Designing an antibody Fv against ribonuclease VapC

Target, ribonuclease VapC from Candidatus Amesbacteria (possibly one domain of it): MIILDTSAVVDLAGNKPWAIKAVANQSFFVSVVTLAEVHIGTKLSKNKTEKVALLLEKLFENKLAEVLNIDAKIAYRFATLQSELLNKGLPLAPLDGFIAATALEYKAALVTSDSDFKRVKQLKLITP

Starting binder: VH: EVQLVQSGAEVKKPGASVKVSCKASGYSIDLYGNYWVRQAPGQGLEWIGEIFLLFDYTNFNEKFKSRATLTVDTSTSTAYLELSSLRSEDTAVYYCARKNSYGYWGQGTLVTVSS VL: DIQMTQSPSSLSASVGDRVTITCKASQNVQIFLAWFQQKPGKAPKGLIRSADILNSGVPSRFSGSGSGTDFTLTISSLQPEDFATYYCQQALFDPITFGQGTKVEIK

The two are predicted to dock like this:
């Protein structure tokens, strides 16, 4: 099971080979957080995020991508993860923390170009 | 039902070209990668290349890049591999597949190159 | 090119045996490894994708494990229909490369 974060979905919409290869052999998931971040960008009239939103809509319609919601289990996992990172002085941005917690709860690999996720040692990462 | 049906066997002379077709049914051919491999008699699998129209992405094994062309005709739902400047070592069974899961393969097309 | 080395190249086994095939990549391929089964005169069949994900319709006696450079295909209880040649494939680096194959034969 793979989850793409916002950086990976942006690179996929930009036809970056590393992101295409990550999804070429399987369908993928995105957190509801990524969906929110993309649509914040469209509301602000950013061309890059409009392309991402259109791609995601096409992929959802064809069952090639699916959205994962945040539930109480993920909220508790985020609290555990972020408190440990706060004690080390290395917190994730809260939205990235929810993405990481979602990946941990589903035991999924996280596809990302954001090196901040390396702070989460138990997280499986797929990178450029 | 997802199905990939390839064109029939070909016999070619050295220096000729061959164009193998792969007709897809049961899915939108532009939404999935189209993957091509070959297998020489008694040998293992060799990747030729792939085409993924959704991302305007075509990629080749460098060994074939100067001689191979991959195309997709969405109106007929058919992928094509064209290999030019054929040599005897190009004798193989050529397979197409849908890249998502590799669960769907064509039946193979034998191309024989001999004088 | 990334070399994919399978071990063993061939093996003989009986119905009911546990079979283990290994695949070693010359570089870290992360989880971009697939396993294929091929019977004589037939197209390859995808068994495992992303190192450990079983394809739909593949019996649960097949499993994959590993990441990075070392990967394993396991058949927990070999059946008559499992006598075939098995290939691993990496798809992270260009060109996509296959292992040399492992032939599983009746003992």
């Amino acid at each position: 099971m793979i989850i793409l974060d916002t950086s990976a979905v942006v690179d996929l919409a930009g036809n970056k080979p590393w992101a295409i290869k990550a999804v070429a052999n399987q369908s993928f998931f995105v957190s509801v957080v990524t969906l929110a971040e993309v649509h914040i960008g469209t509301k602000l009239s950013k061309n890059k995020t409009e392309k991402v939103a259109l791609l995601l809509e096409k992929l959802f319609e064809n069952k090639l991508a699916e959205v994962l919601n945040i539930d109480a289990k993920i909220a508790y996992r985020f609290a555990t993860l972020q408190s440990e990172l706060l004690n080390k002085g290395l917190p994730l941005a809260p939205l990235d923390g929810f993405i990481a917690a979602t990946a941990l709860e589903y035991k999924a690999a996280l596809v990302t170009s954001d090196s901040d996720f390396k702070r989460v040692k138990q997280l499986k990462l797929i990178t450029p | 039902e997802v199905q990939l049906v390839q064109s029939g066997a070909e016999v070619k002379k050295p220096g000729a070209s061959v164009k193998v077709s792969c007709k897809a049914s049961g899915y939108s051919i532009d939404l999935y990668g189209n993957y091509w491999v070959r297998q020489a008699p008694g040998q293992g699998l060799e990747w030729i290349g792939e085409i993924f129209l959704l991302f305007d992405y075509t990629n080749f094994n460098e060994k074939f890049k100067s001689r191979a062309t991959l195309t997709v005709d969405t109106s007929t739902s058919t992928a094509y591999l064209e290999l030019s400047s054929l040599r005897s070592e190009d004798t193989a069974v050529y397979y197409c597949a849908r890249k998502n899961s590799y669960g769907y393969w064509g039946q193979g097309t034998l191309v024989t190159v001999s004088s | 090119d990334i070399q994919m080395t399978q071990s063993p190249s061939s093996l003989s086994a009986s119905v009911g045996d546990r079979v283990t095939i290994t695949c070693k990549a010359s570089q870290n391929v992360q989880i971009f490894l697939a396993w294929f089964q091929q019977k004589p005169g037939k197209a390859p069949k995808g068994l495992i994708r992303s190192a450990d994900i079983l394809n739909s319709g593949v019996p649960s006696r097949f499993s994959g494990s590993g990441s990075g450079t070392d990967f394993t295909l396991t058949i927990s209880s070999l059946q008559p229909e499992d006598f075939a040649t098995y290939y691993c494939q990496q798809a992270l680096f260009d060109p996509i490369t296959f292992g040399q194959g492992t032939k599983v034969e009746i003992k």

The site includes the target's helical residues L12, P17, I20 to A24, L55, K58 and N62, along with loop residues N15, N25 to S27, L64 and K124 to P128. Binder residues are marked VH or VL, and numbering is sequential along each chain. All structures and outcomes here are computed, so real binding may differ. Each trial edits the baseline, the best design so far.

Problem 1. VH F52 (CDR-H2) packs on target I20, VH Y102 (CDR-H3) on N25, and VL F32 (CDR-L1) on A22 and I126. If you try VH F52L + VH Y102L + VL F32I, what outcome would you anticipate?

Solution. A predicted decline. VH L52 only grazes target I20, VH L102 has no steady contact, and VL I32 keeps I126 but loses A22. The smaller side chains probably cover less surface than the rings, though no single edit can be blamed.

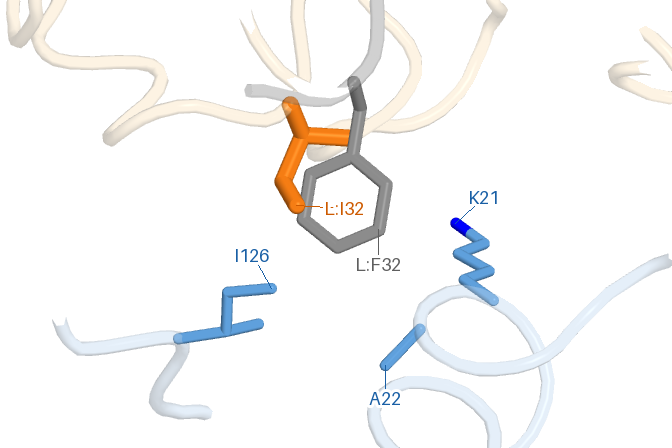
VL F32I beside target K21, A22 and I126, with the old side chain gray, the new one orange and target residues blue. Here and below, any dashes link polar atoms that lie close in one sampled model; the discussion ignores those that don't recur across predictions.

Problem 2. VH K99 (CDR-H3) rests on target A24, and VL I31 (CDR-L1) on I126. Does VH K99L + VL I31M enhance predicted binding?

Solution. No, it is essentially unaltered. VH L99 still meets target A24, while VL M31 shifts to A109. One nonpolar contact seems to stand in for another.

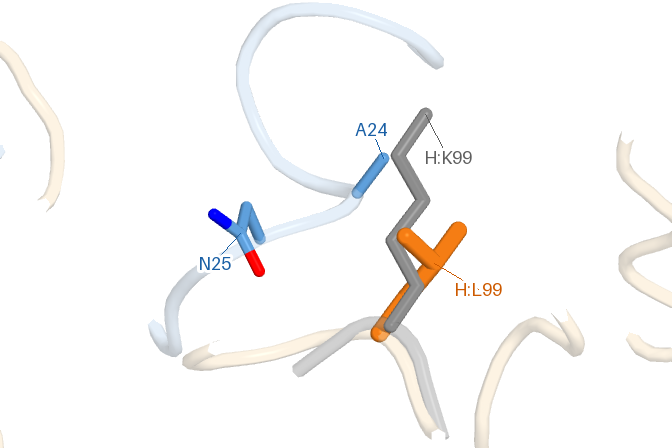
VH K99L beside target A24 and N25.

Problem 3. VH L31 (CDR-H1) packs against target K58, N62 and L64. VL I53 (CDR-L2) brushes target M1 and Q26, and VL A91 (CDR-L3) brushes K21. Your budget covers only predicted improvements. Does VH L31P + VL I53Y + VL A91V qualify?

Solution. It doesn't; predicted binding drops sharply. The complex cannot be modelled reliably, so the new contacts are unknown. Proline might distort CDR-H1, or the larger VL side chains might crowd the interface.

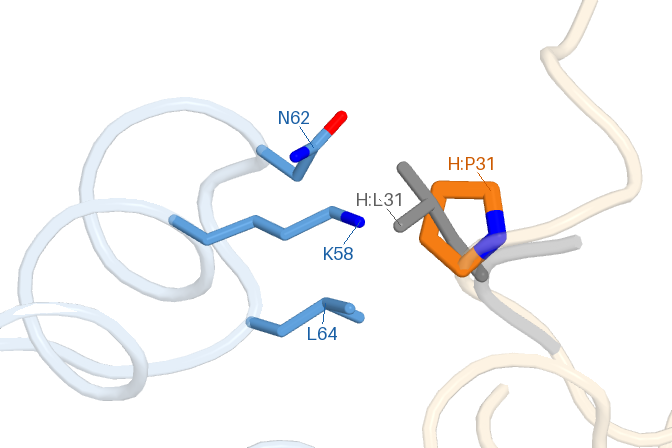
VH L31P beside target K58, N62 and L64.

Problem 4. VH K99 lies against target A24. What would you expect from VH K99Q alone?

Solution. A predicted improvement, and it becomes the baseline. VH Q99 keeps the contact with target A24, and VH E50 gains a salt bridge to target K21, although VL Q30 loses its hydrogen bond to the T127 backbone. A neutral, polar side chain may suit this spot better than a positive charge near the target's lysine.

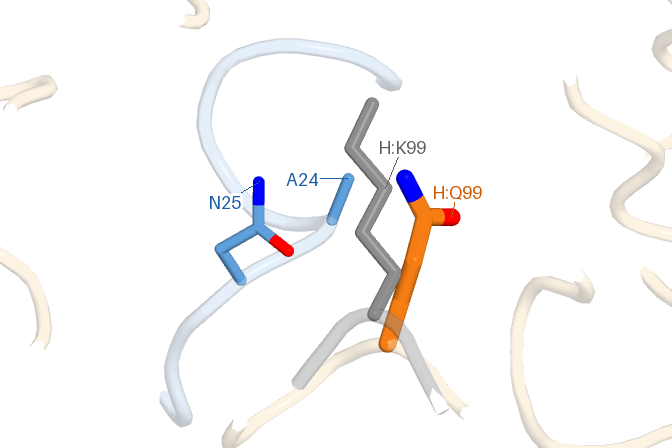
VH K99Q beside target A24 and N25.

Problem 5. In this baseline, VL I31 only skims target I2 and Q26. Does VL I31E enhance predicted binding?

Solution. No, it reduces it greatly. VL E31 grazes target K124 without forming a salt bridge, and VH N100 gains a hydrogen bond to the target's S27 backbone. The contacts explain little, but an unpaired charge may be costly where nonpolar isoleucine and methionine are tolerated.

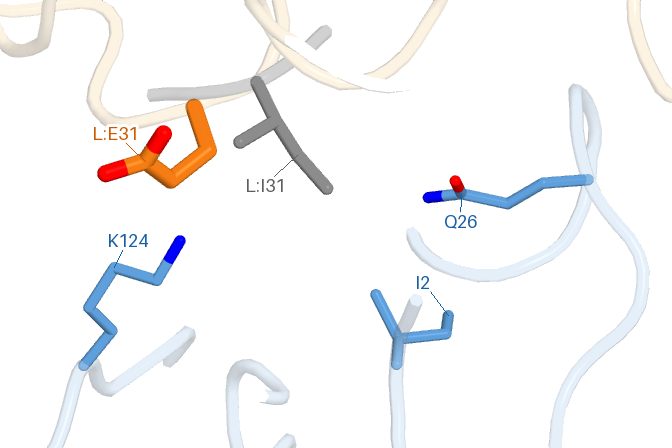
VL I31E beside target I2, Q26 and K124.

Problem 6. VH F52 now packs on target A24. VL I31 lightly touches target I2 and Q26, and VL A91 does the same with K21 and N25. Does VH F52V + VL I31K + VL A91N earn a place in the budget?

Solution. It doesn't; predicted binding falls steeply, and the binder's placement is uncertain. Losing the VH ring or putting a lysine near target K124 could be responsible, but the edits are not separated.

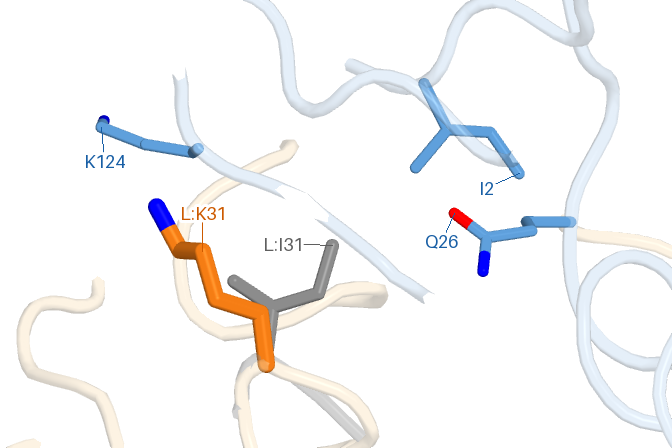
VL I31K beside target I2, Q26 and K124.

Problem 7. VH F55 (CDR-H2) packs on target L12, I20 and L55 and makes a backbone hydrogen bond to N15. VH Y102 packs on target N25 and hydrogen-bonds to it. What do you anticipate from VH F55L + VH Y102F?

Solution. A large predicted decline. VH L55 keeps target L12 and I20 but loses L55 and the bond to N15. VH F102 still lies on target N25 but has no hydroxyl to bond with. Both losses plausibly contribute.

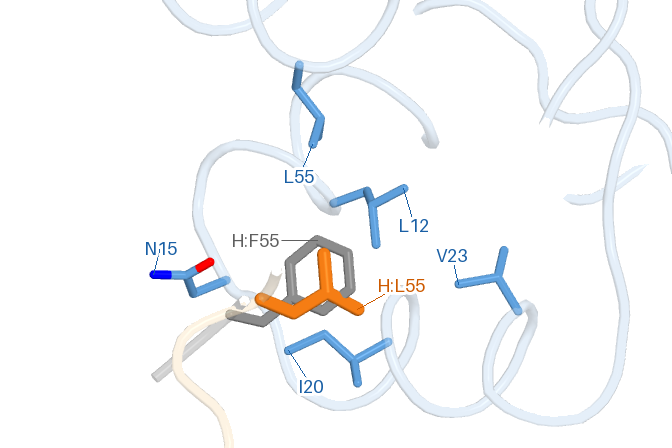
VH F55L beside target L12, N15, I20, V23 and L55.

Problem 8. VH F55 sits among target L12, I20 and L55, with its backbone bonded to N15. Does VH F55I alone enhance predicted binding?

Solution. No, it reduces it severely, leaving no trustworthy model of the complex. Isoleucine is hydrophobic too, so this patch probably needs the reach and flat face of a ring, which leucine also lacks.

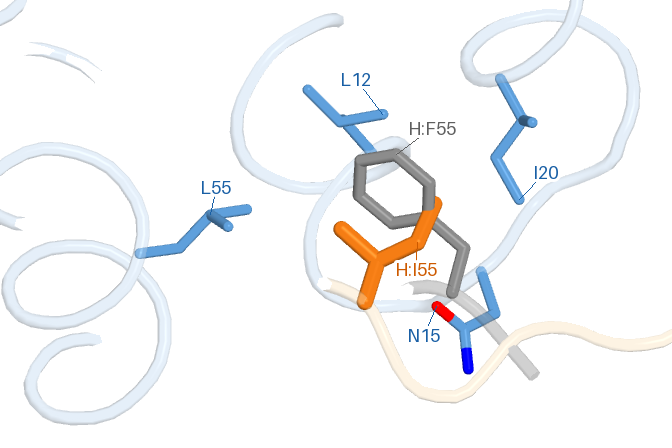
VH F55I beside target L12, N15, I20 and L55.

Problem 9. VH L31 packs on target K58 and N62. Framework residue VL R49 just reaches target N25, and VL A91 brushes K21 and N25. Is VH L31H + VL R49G + VL A91V worth funding?

Solution. It isn't; predicted binding goes far down, with no dependable binding arrangement. Histidine may fit the nonpolar stem of target K58 less well than leucine, and glycine may loosen the framework, but the cause is unresolved.

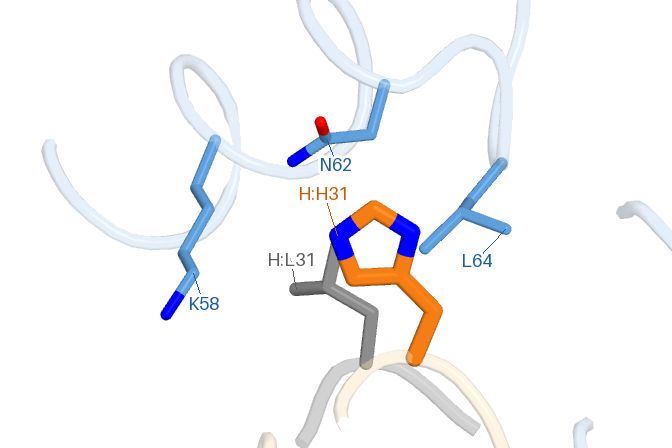
VH L31H beside target K58, N62 and L64.

Problem 10. VH Y32 (CDR-H1) rests on target L64, VH L54 (CDR-H2) on L55 and K58, and VH S101 (CDR-H3) grazes N25. What would you expect from VH Y32F + VH L54T + VH S101T?

Solution. A steep predicted decline, with the new contacts too uncertain to read. Shorter, more polar threonine may cover target L55 and K58 poorly, though either other edit could matter.

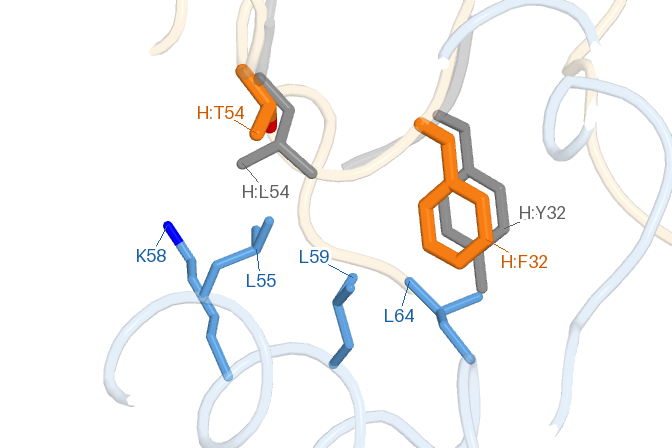
VH L54T + VH Y32F beside target L55, K58, L59 and L64.

Problem 11. VH L31 packs on target K58 and N62, VH Y57 (CDR-H2) covers P17 and I20, and VL A91 skims K21 and N25. Does VH L31T + VH Y57K + VL A91Y enhance predicted binding?

Solution. No, it reduces it greatly, and the binder cannot be placed with confidence. Lysine seems a poor partner for nonpolar target P17 and I20. VH L31 and VL A91 also recur in large declines, though neither is ever changed alone.

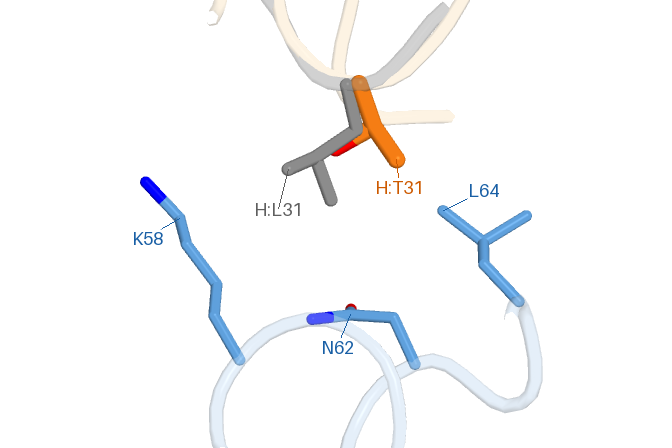
VH L31T, laid onto the baseline's pose, beside target K58, N62 and L64.

Problem 12. VH Q99 packs on target A24. With money only for predicted gains, does VH Q99Y qualify?

Solution. It doesn't; predicted binding goes down. VH Y99 still meets target A24. VH S101 and VL R49 gain hydrogen bonds with target N25, while VH Y102 loses its own. Lysine, leucine and glutamine all reach A24 too, so the ring's bulk may rearrange its neighbours to no advantage.

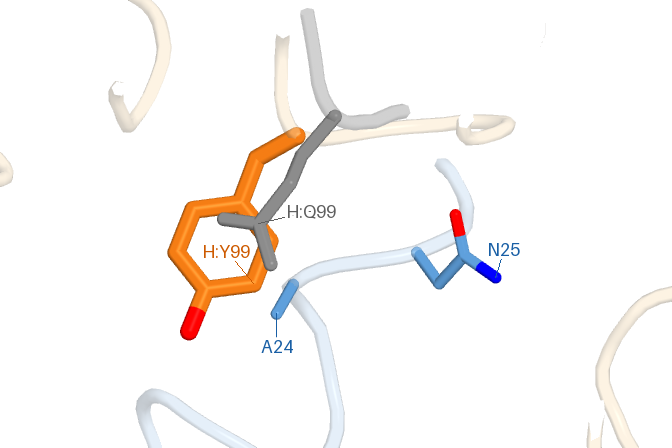
VH Q99Y beside target A24 and N25.

Problem 13. VH Y57 covers target P17 and I20, VH S101 grazes N25, and VL F32 packs on A22 and I126. What do you anticipate from VH Y57L + VH S101N + VL F32Y?

Solution. Essentially no predicted change. VH L57 retains only a faint touch on target I20, and the VH E50 salt bridge disappears. However, VH N101 hydrogen-bonds to the target's S27 backbone, and VL Y32 adds packing on K21. Gains and losses appear to cancel.

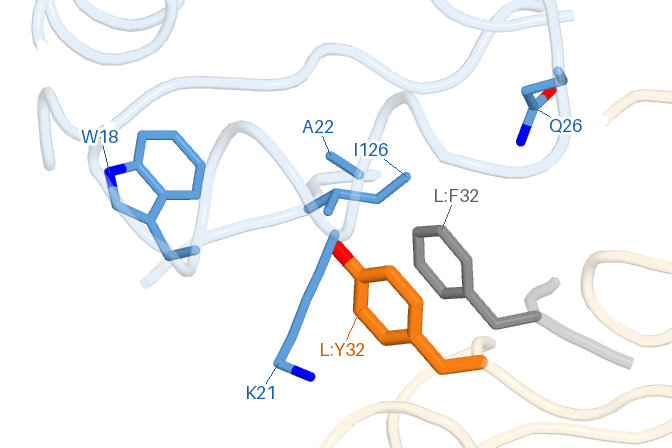
VL F32Y beside target W18, K21, A22, Q26 and I126.

Problem 14. In CDR-H3, VH S101 brushes target N25 and VH G103 has no steady target contact. Does VH S101P + VH G103L enhance predicted binding?

Solution. Yes, it does, and both edits join the baseline. Neither new residue contacts the target consistently. VH N100 gains packing on target N25 but loses a backbone bond with A24, and the VH E50 bridge to K21 goes. The contacts do not explain the gain; adding proline and removing glycine may stiffen the loop in a useful shape.

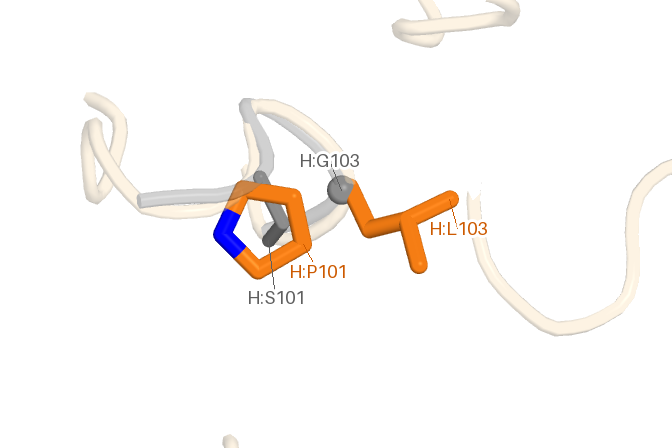
VH S101P + VH G103L, with no target residue close enough to be drawn.

Problem 15. VH F52 rests on target A24, VL F32 on A22 and I126, and VL F93 (CDR-L3) has no steady target contact. Does VH F52W + VL F32L + VL F93G make the budget?

Solution. It does; predicted binding goes up, and all three edits are carried forward. VH W52 spans target I20, V23 and A24. VL L32 keeps target I126 and trades A22 for K21, which VL G93 grazes. VL Q30 regains its bond to the target's T127 backbone, and VL R49 packs on N25 and Q26. Tryptophan's broad ring plausibly suits the nonpolar helix face, but credit belongs to the set.

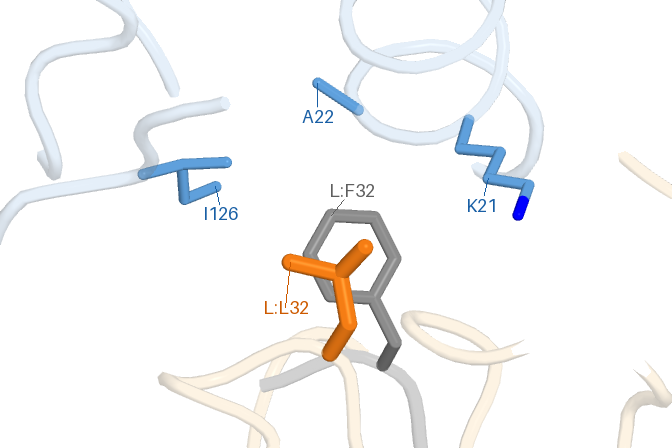
VL F32L beside target K21, A22 and I126.

Problem 16. VL Q30 (CDR-L1) hydrogen-bonds to both the backbone and side chain of target T127. What would you expect from VL Q30Y?

Solution. A predicted decline. VL Y30 packs on target L125 and I126 and still bonds to T127, but no longer to its backbone. Several other contacts shift, with VH F55 losing its packing on target N15. Glutamine's amide, which can both donate and accept, probably suits this loop better than extra bulk.

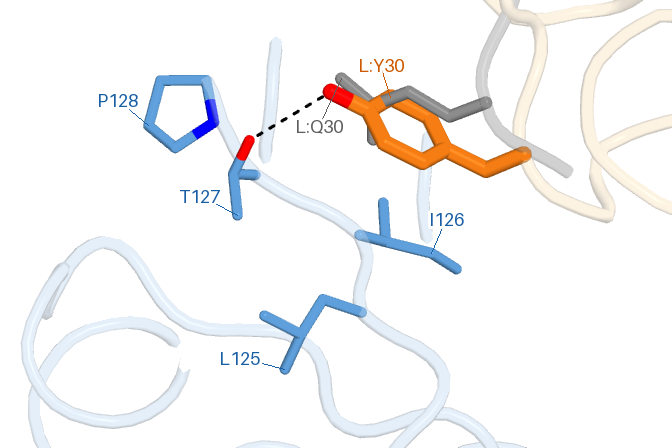
VL Q30Y beside target L125, I126, T127 and P128.

Problem 17. VL L92 (CDR-L3) makes a backbone hydrogen bond to target K21. Does VL L92A enhance predicted binding?

Solution. No, it reduces it. VL A92 loses the bond and only brushes target K21, and VL L32 loses its packing there. Alanine offers the same backbone atoms, so the leucine side chain probably helps hold them in position.

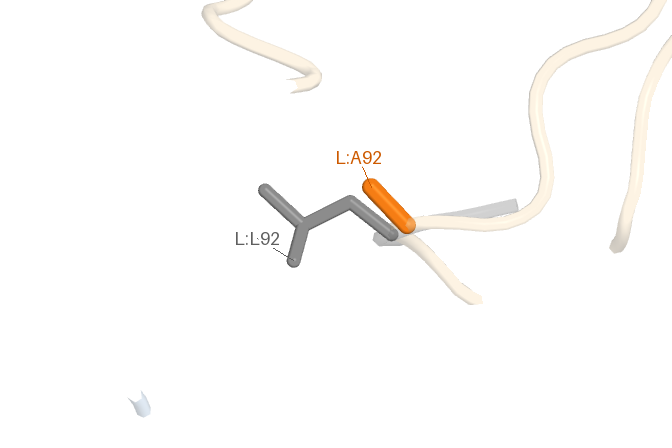
VL L92A, with no target residue close enough to be drawn.

The best design comes from trial 15 and carries VH F52W + VH K99Q + VH S101P + VH G103L + VL F32L + VL F93G. It is predicted to bind far better than the start, with a confidently modelled interface.

Final binder: VH: EVQLVQSGAEVKKPGASVKVSCKASGYSIDLYGNYWVRQAPGQGLEWIGEIWLLFDYTNFNEKFKSRATLTVDTSTSTAYLELSSLRSEDTAVYYCARQNPYLYWGQGTLVTVSS VL: DIQMTQSPSSLSASVGDRVTITCKASQNVQILLAWFQQKPGKAPKGLIRSADILNSGVPSRFSGSGSGTDFTLTISSLQPEDFATYYCQQALGDPITFGQGTKVEIK

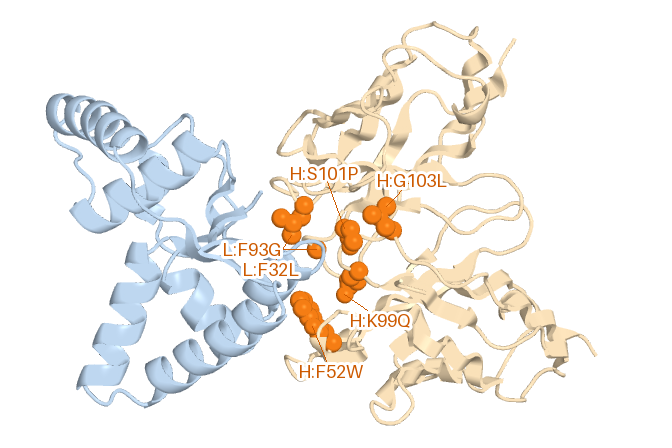
The whole final complex, with the target pale blue, the binder pale orange and side chains that differ from the start as orange spheres.

The predictions favor aromatic CDR-H2 side chains on the target's nonpolar surface: VH F55 against L12, I20 and L55, VH W52 across I20, V23 and A24, and VH Y57 over P17 and I20. VH F55 has the firmest support, since it is tested alone. Beside them, VH L31, Y32 and L54 cover target N62, L64 and K58, and VL I31 and L32 cover I126.

For the polar parts of the site, the predictions favor neutral VH Q99 by target A24, VH N100 and Y102 along N25 to S27, and the VL Q30 amide at T127. Target K21 is met by the VL L92 backbone and a salt bridge from VL D94. VH P101 and L103 help as a pair, perhaps through loop shape.

The predictions argue against smaller aliphatic residues at VH 55, charge at VL 31, tyrosine at VH 99 or VL 30, and trimming VL L92. Changes at VH L31 and VL A91 also look risky, although that evidence comes only from combined edits.